Mutations in a minibinder against a Mucilaginibacter DinB-like protein

Target, a DinB-like domain-containing protein from Mucilaginibacter (possibly a single domain of it): MMKDYFTRLFQYDLHANQLILKAIRSTGNPQQSILLFGHLLAAQQRWLARCEYSTAPEVEIFPKAETIPFEEVLADNHNRWITYLNTTDDDDFDKTITYKTTAGVEFSDKLVDMITQVTNHGTHHRAQIGQQLKLVGVERLPATDYIHFIRN

Starting design, a 71-residue minibinder: PEAEIERIVREVAADLKAGRNVLRAQVRFQELLMQHAKKYPDLIRALIRKYAPDNPAVESMLLGDVESMLN

Here is the predicted structure of the unmutated complex.
């Protein structure tokens, strides 16, 4: 049931990202938070392309974020991940994928670990965005803990 | 930019080890990484190990932030 587990985890990831994006918007789009959220979305795309054996040039680590339609890209990233999970067999999660990073370095990782990286990476950067928002005066951050999502 | 990178890592590590201005130090380090981690990852790692080895929690946290920002 790795497919069902990851589907639920990406539903959480979407929800948490929507909450943090709303907080970024209501704070007046602080530049550092905009750049880091762009990085988070780019990582979702970059890791999916690796899982799909894409030969297209990888998305930039820090894209120009000021004009990105974040809400649209977030939704599109989510839909593409859900589609990928729906077409992935439970036996495929233990397979090894070989890919090259933007720097040209080759790695081989299990699919399960590559998918897990996406949601953990998102959690890490949402926490950092929260720190940035607190520093500029936000007193009440959204509740983006996984267990909070499950209970509600 | 190497001298600026070193100054920031030194100051961030000192603040975090002292529990001083912790939120500001964490955000300052995030800004450093967004600006410089792609071009200077090994320098930043070496500087963290230079200025934070006596506090493994701070060292581990800063090294983890480097890896998260590059992935």

The site was mostly helical, and the binder met it in two patches. On binder helix 2, Leu23, Gln26, Val27 and Gln30 lay against target Gln128, Gln131, Gln132, Lys134 and Leu135, while Glu31 and Met34 reached target Gln32, Leu35, Leu36 and Phe62. Near the binder's C-terminus, Asp65, Ser68 and Met69 of helix 4 and the loop residue Asn71 met a region around target His121, His124, His125, Arg46 and Trp47.

All structures and effects on binding were computed, reflecting how a predicted interface was assessed, and none was measured. Each mutant was made from the best design so far and compared with it.

1. M69Y was disfavored by the calculation. In helix 4, Met69 had rested on target Leu36, Phe62 and His125. Tyrosine kept these partners and added Gln128, and the backbone of binder Ser68 gained a hydrogen bond to target His39, but binder Met34 lost target Gln32. A flexible methionine may fit this largely nonpolar spot better than a rigid ring. The starting design was retained.

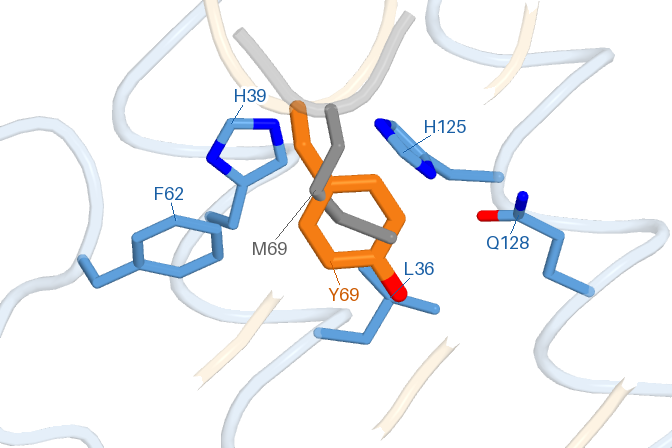
M69Y with target Leu36, His39, Phe62, His125 and Gln128, showing the old side chain in gray, the new one in orange and target residues in blue. These views use one predicted model apiece and draw its polar contacts as dashes; the text counts only contacts that most of the models share.

2. With L33A+D65M, computed binding went down sharply, and the binder could no longer be placed reliably. Leu33 in helix 2 had only grazed target Phe62, whereas Asp65 had hydrogen-bonded to target His124 and Gln128. Methionine cannot replace a carboxylate in such bonds, a plausible cause, although neither mutation was tested alone.

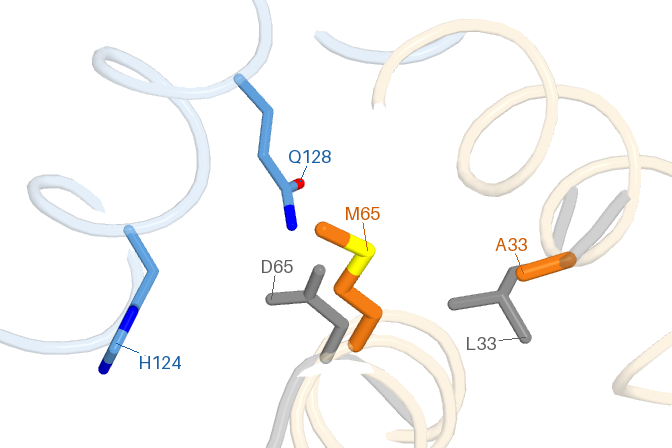
L33A+D65M with target His124 and Gln128.

3. S68Y+N71Q improved the modelled interface. Tyr68 gave up serine's side-chain hydrogen bond to target His125, but kept the backbone bonds to His121 and His125 and packed against His121 as well as His124. Binder Gln71 kept the backbone bond to target Arg46, lost that to Trp47 and also leaned on His121. Binder Asp65 lost its bond to target Gln128. Fuller coverage of the histidines probably outweighed the lost bonds, though the credit could not be divided. Both mutations were carried forward.

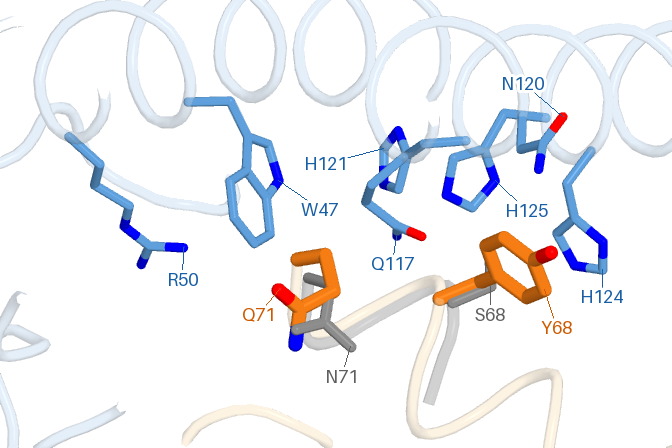
S68Y+N71Q with target Trp47, Arg50, Gln117, Asn120, His121, His124 and His125.

4. K50E left computed binding essentially unchanged. Neither lysine nor glutamate at this helix 3 position had a lasting contact with the target, and the charge reversal was not kept.

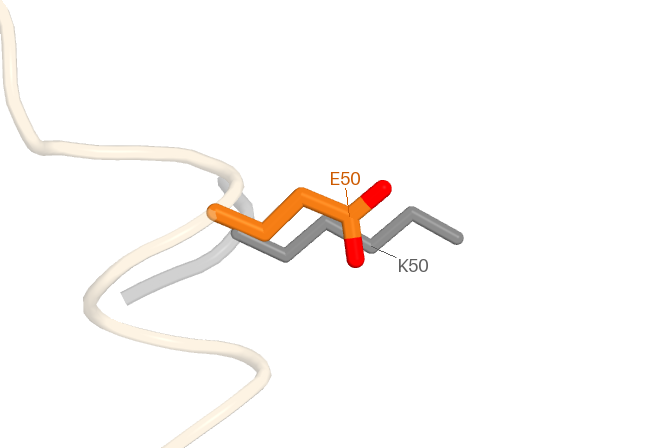
K50E, with no target residue near enough to draw.

5. The calculation strongly disfavored L23Y+D65E. Leu23 had nestled against target Gln131, Lys134 and Leu135, whereas tyrosine touched only Lys134. Binder Glu65 kept the hydrogen bond to target His124 and regained the one to Gln128. The poorer packing at position 23 was thus the likelier cause, though the pair did not isolate it.

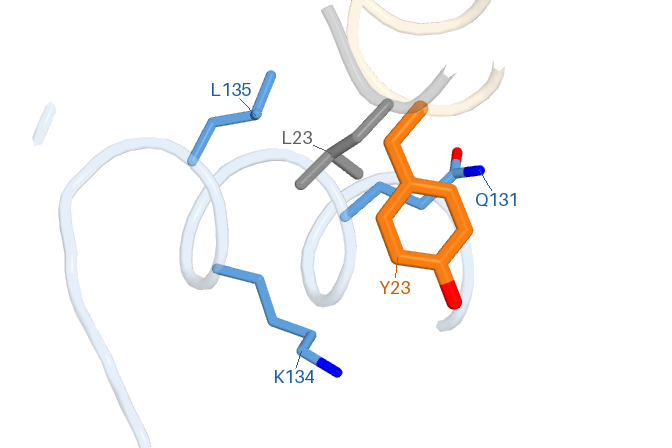
L23Y with target Gln131, Lys134 and Leu135.

6. P1V was expected neither to help nor to hurt. The binder's N-terminal residue stayed clear of the target in both forms. Binder Asp65 recovered its bond to target Gln128 without evident benefit, and the mutation was dropped.

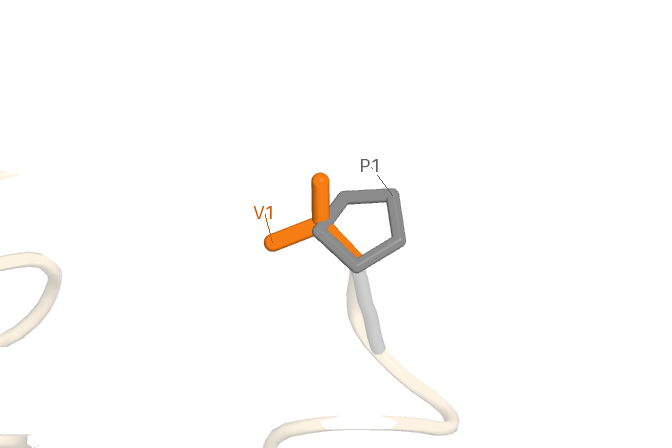
P1V, with no target residue within drawing range.

7. The modelled interface deteriorated severely with Q30R+Y68F, leaving no dependable binding mode. Binder Gln30 had packed on target Gln128 and hydrogen-bonded to Gln131 and Gln132. Its amide can both donate and accept hydrogen bonds, whereas the longer, charged arginine side chain only donates. Phenylalanine removed just the hydroxyl of Tyr68, whose bonds to the target histidines ran through its backbone. Suspicion therefore fell mainly on Q30R, without proof.

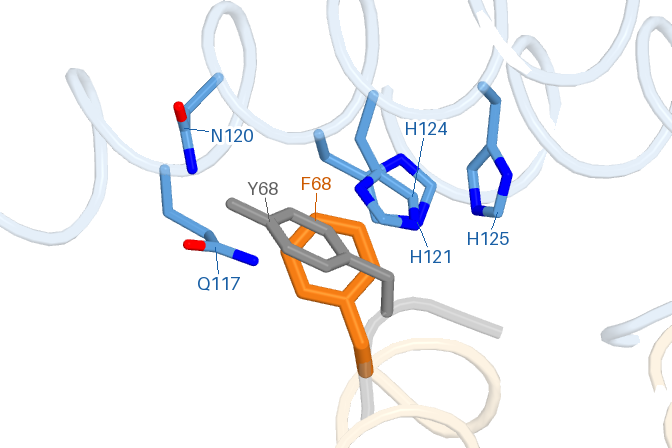
Y68F with target Gln117, Asn120, His121, His124 and His125.

8. Computed binding went up with E31K. Glu31 had hydrogen-bonded to and packed against target Gln32, which lysine hardly reached. The gains lay elsewhere on helix 2: the backbone of binder Val27 bonded to target Gln32, and binder Lys38 packed on target Ile61 and Phe62, although binder Met34 lost Gln32. Releasing the glutamate contact may have let the helix settle more favorably. This mutant became the best design so far.

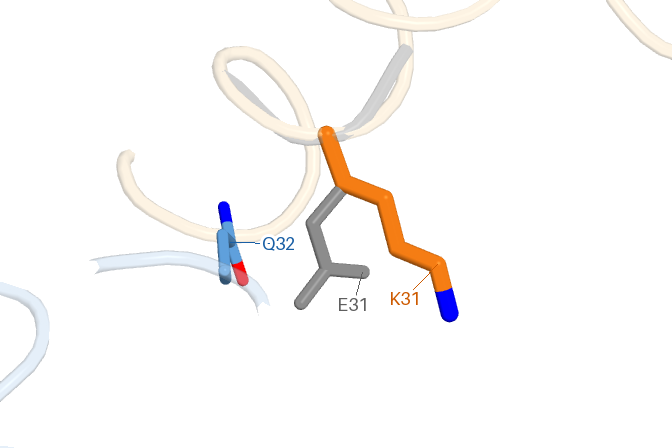
E31K with target Gln32.

9. Y68E was expected to hurt. Glutamate preserved the backbone bonds to target His121 and His125 and the packing on His121 and His124, and added a hydrogen bond to Gln117. Binder Lys38, however, lost target Ile61. The contacts did not clearly explain the result, but a broad aromatic ring may cover histidines better than a carboxylate that is costly to bury. Tyr68 stayed.

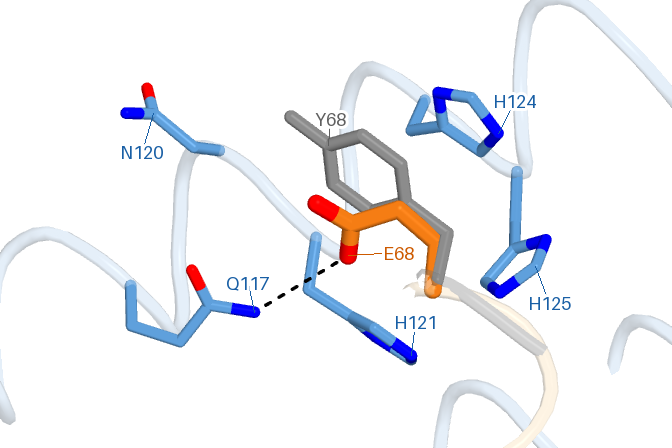
Y68E with target Gln117, Asn120, His121, His124 and His125.

10. L23Y+K38F brought a steep fall in computed binding, and the binder's position became uncertain. Besides replacing the leucine that sat on target Gln131, Lys134 and Leu135, the mutant removed binder Lys38, which had formed a salt bridge with target Glu60 while lying along Ile61 and Phe62. Phenylalanine offers nonpolar surface but no charge. Either mutation could have been responsible.

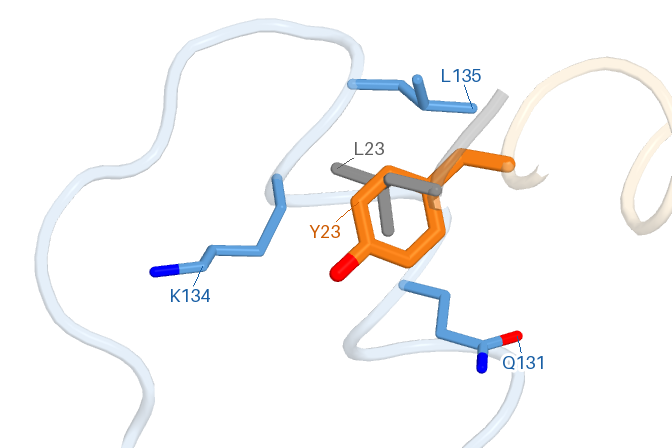
L23Y with target Gln131, Lys134 and Leu135.

11. L23H was heavily disfavored by the calculation. Histidine still touched target Gln131, Lys134 and Leu135 and even hydrogen-bonded to the Gln131 backbone, while binder Lys38 lost target Ile61. As a single mutation, it established the sensitivity of position 23. Together with the tyrosine mutants, it suggested that target Leu135 and the hydrocarbon stem of Lys134 suit an aliphatic partner better than a flat ring with polar atoms.

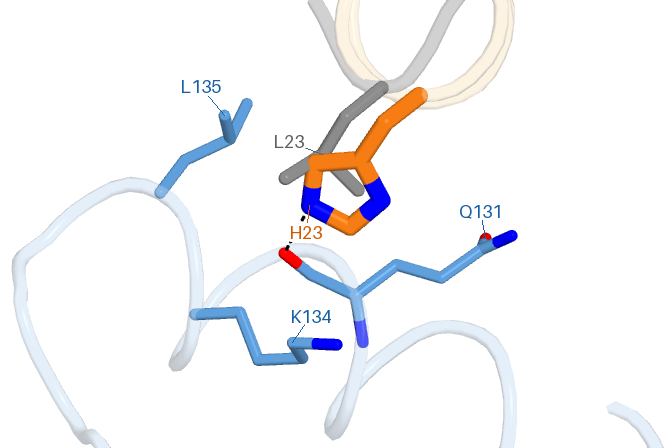
L23H with target Gln131, Lys134 and Leu135.

12. The modelled interface was about the same after P53S. This binder loop position did not engage the target with either residue, and proline was retained.

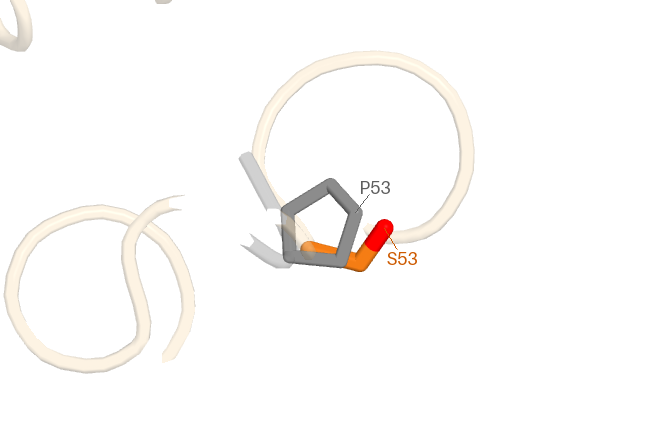
P53S, with no target residue close enough to show.

13. Q26N+M34Y was expected to hurt badly, and no trustworthy complex emerged. Binder Gln26 had packed on and hydrogen-bonded to target Gln131, which the shorter asparagine might fail to reach. Binder Met34 had fitted against target Leu35, Leu36 and Phe62, where tyrosine would bring rigid bulk and a hydroxyl into a hydrophobic patch. The two effects could not be separated.

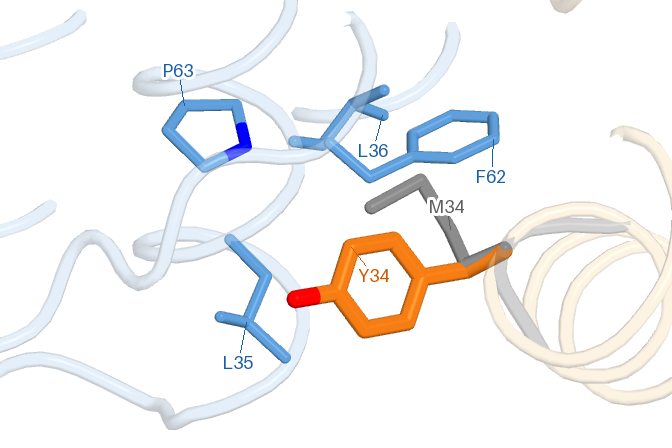
M34Y, laid onto the earlier design's pose, with target Leu35, Leu36, Phe62 and Pro63.

14. With V27Y+M34F, the modelled interface deteriorated greatly and the binder had no well-defined placement. Val27 had packed on target Gln131, Gln132 and Leu135, with its backbone bonded to Gln32. Phenylalanine kept binder position 34 nonpolar opposite target Leu35, Leu36 and Phe62, so crowding by one or both new rings seemed likelier than a lack of hydrophobicity.

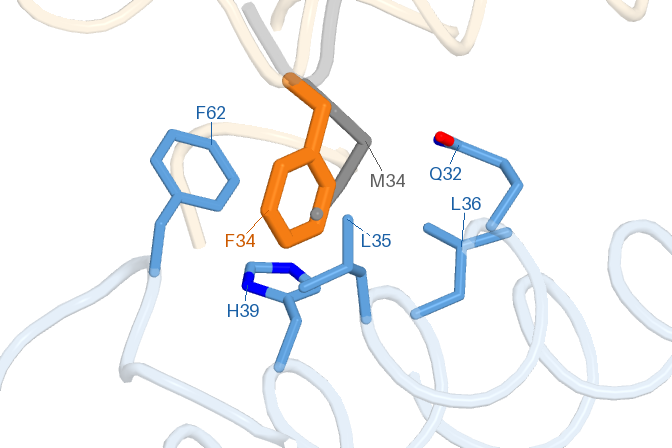
M34F with target Gln32, Leu35, Leu36, His39 and Phe62.

15. Computed binding went down with K31Y+Y68S. Tyr31 packed on target Gln32 and Gln132, and binder Met34 regained Gln32, but the gains that had accompanied E31K vanished: binder Val27 lost its bond to Gln32, and binder Lys38 left target Ile61 and Phe62. Ser68 kept its backbone bonds but no longer packed on target His121. Both mutations undid features of earlier improvements, and either may have contributed.

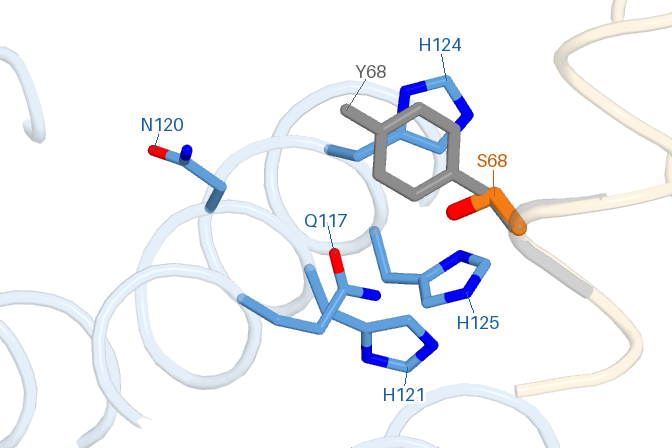
Y68S with target Gln117, Asn120, His121, His124 and His125.

16. The calculation disfavored K38R+L70A. Although arginine preserved the positive charge, it held none of lysine's contacts with target Glu60, Ile61 and Phe62. Binder position 70 only brushed Ile61 as either leucine or alanine, and binder Met69 lost a backbone bond to target His39. Lysine's slimmer tip may suit this loop better, although L70A could share the blame.

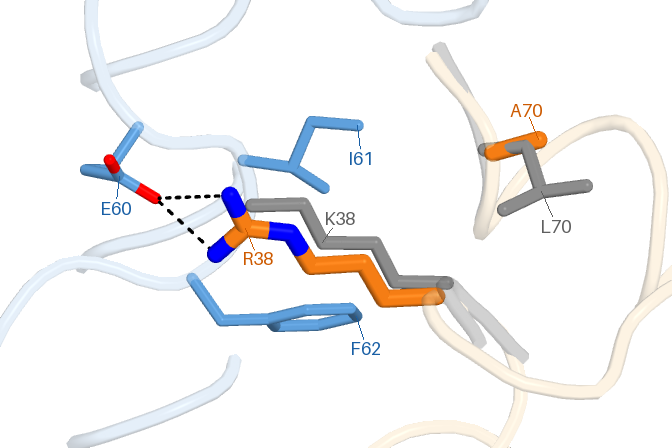
K38R+L70A with target Glu60, Ile61 and Phe62.

17. K39D made no appreciable difference to computed binding. Unlike its neighbor Lys38, binder residue 39 had no persistent target partner before or after. Lys38 lost target Ile61, so losing that contact was not always costly. The mutation was not adopted.

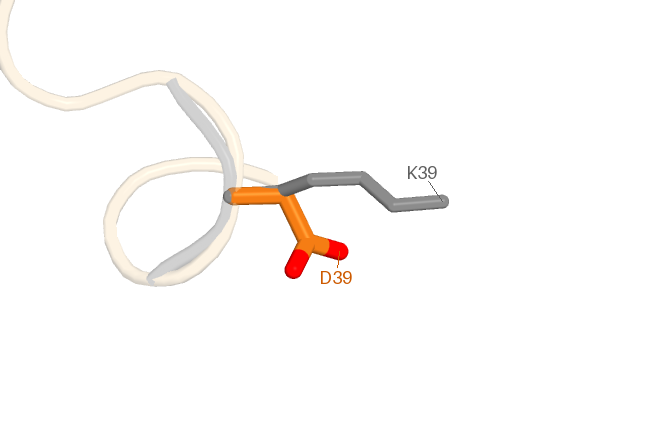
K39D, with no target residue near enough to appear.

18. E59R+V66L was favored by the calculation. Neither helix 4 position made a stable contact with the target before or after, but binder Asp65 regained its hydrogen bond to target Gln128. That bond had also returned with P1V to no effect, so the contacts did not explain the gain. An indirect influence on helix packing or charge was possible. Both mutations were kept.

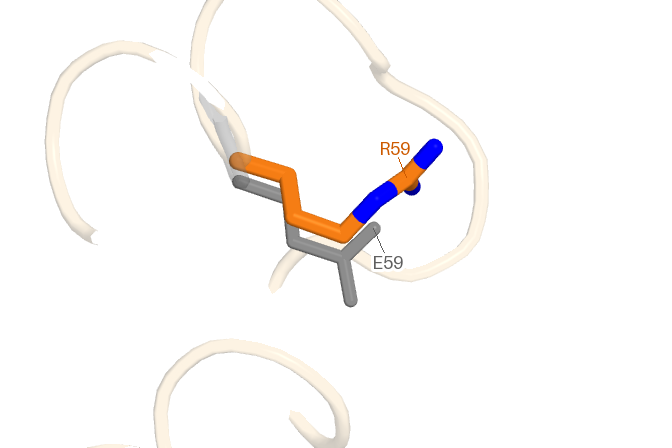
E59R, with no target residue close enough to draw.

The best design overall carried E31K+E59R+V66L+S68Y+N71Q. Its interface was confidently modelled, and its computed binding was far better than that of the starting design.

Final sequence: PEAEIERIVREVAADLKAGRNVLRAQVRFQKLLMQHAKKYPDLIRALIRKYAPDNPAVRSMLLGDLEYMLQ

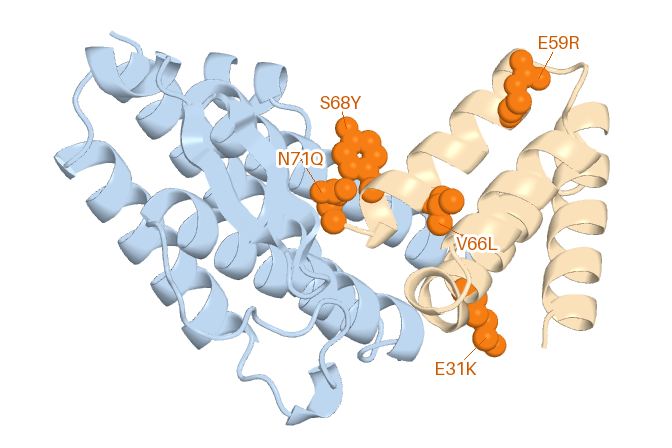
The whole final complex, with the target in pale blue, the binder in pale orange and side chains that differ from the start as orange spheres.

On binder helix 2, the predictions favored aliphatic Leu23 and compact Val27 against target Leu135, amides at positions 26 and 30 for the target glutamines, and flexible Met34 on target Leu35, Leu36 and Phe62. They also favored Lys38 to pair with target Glu60, and a lysine at position 31 that left target Gln32 largely free. Near the binder's C-terminus, they favored a hydrogen-bonding aspartate at position 65, Tyr68 and Gln71 over the target histidines, and Met69 against target Leu36, Phe62 and His125. Support was most direct at positions 23, 31, 68 and 69, which were mutated singly, and the rest came from paired mutations.

The predictions argued against new rings at binder positions 23 and 69, and probably 27 and 34, against glutamate at 68, and more tentatively against arginine at 30 or 38. An added hydrogen bond did not by itself make a design better in the calculation, which appeared to prefer side chains whose shape fitted the site.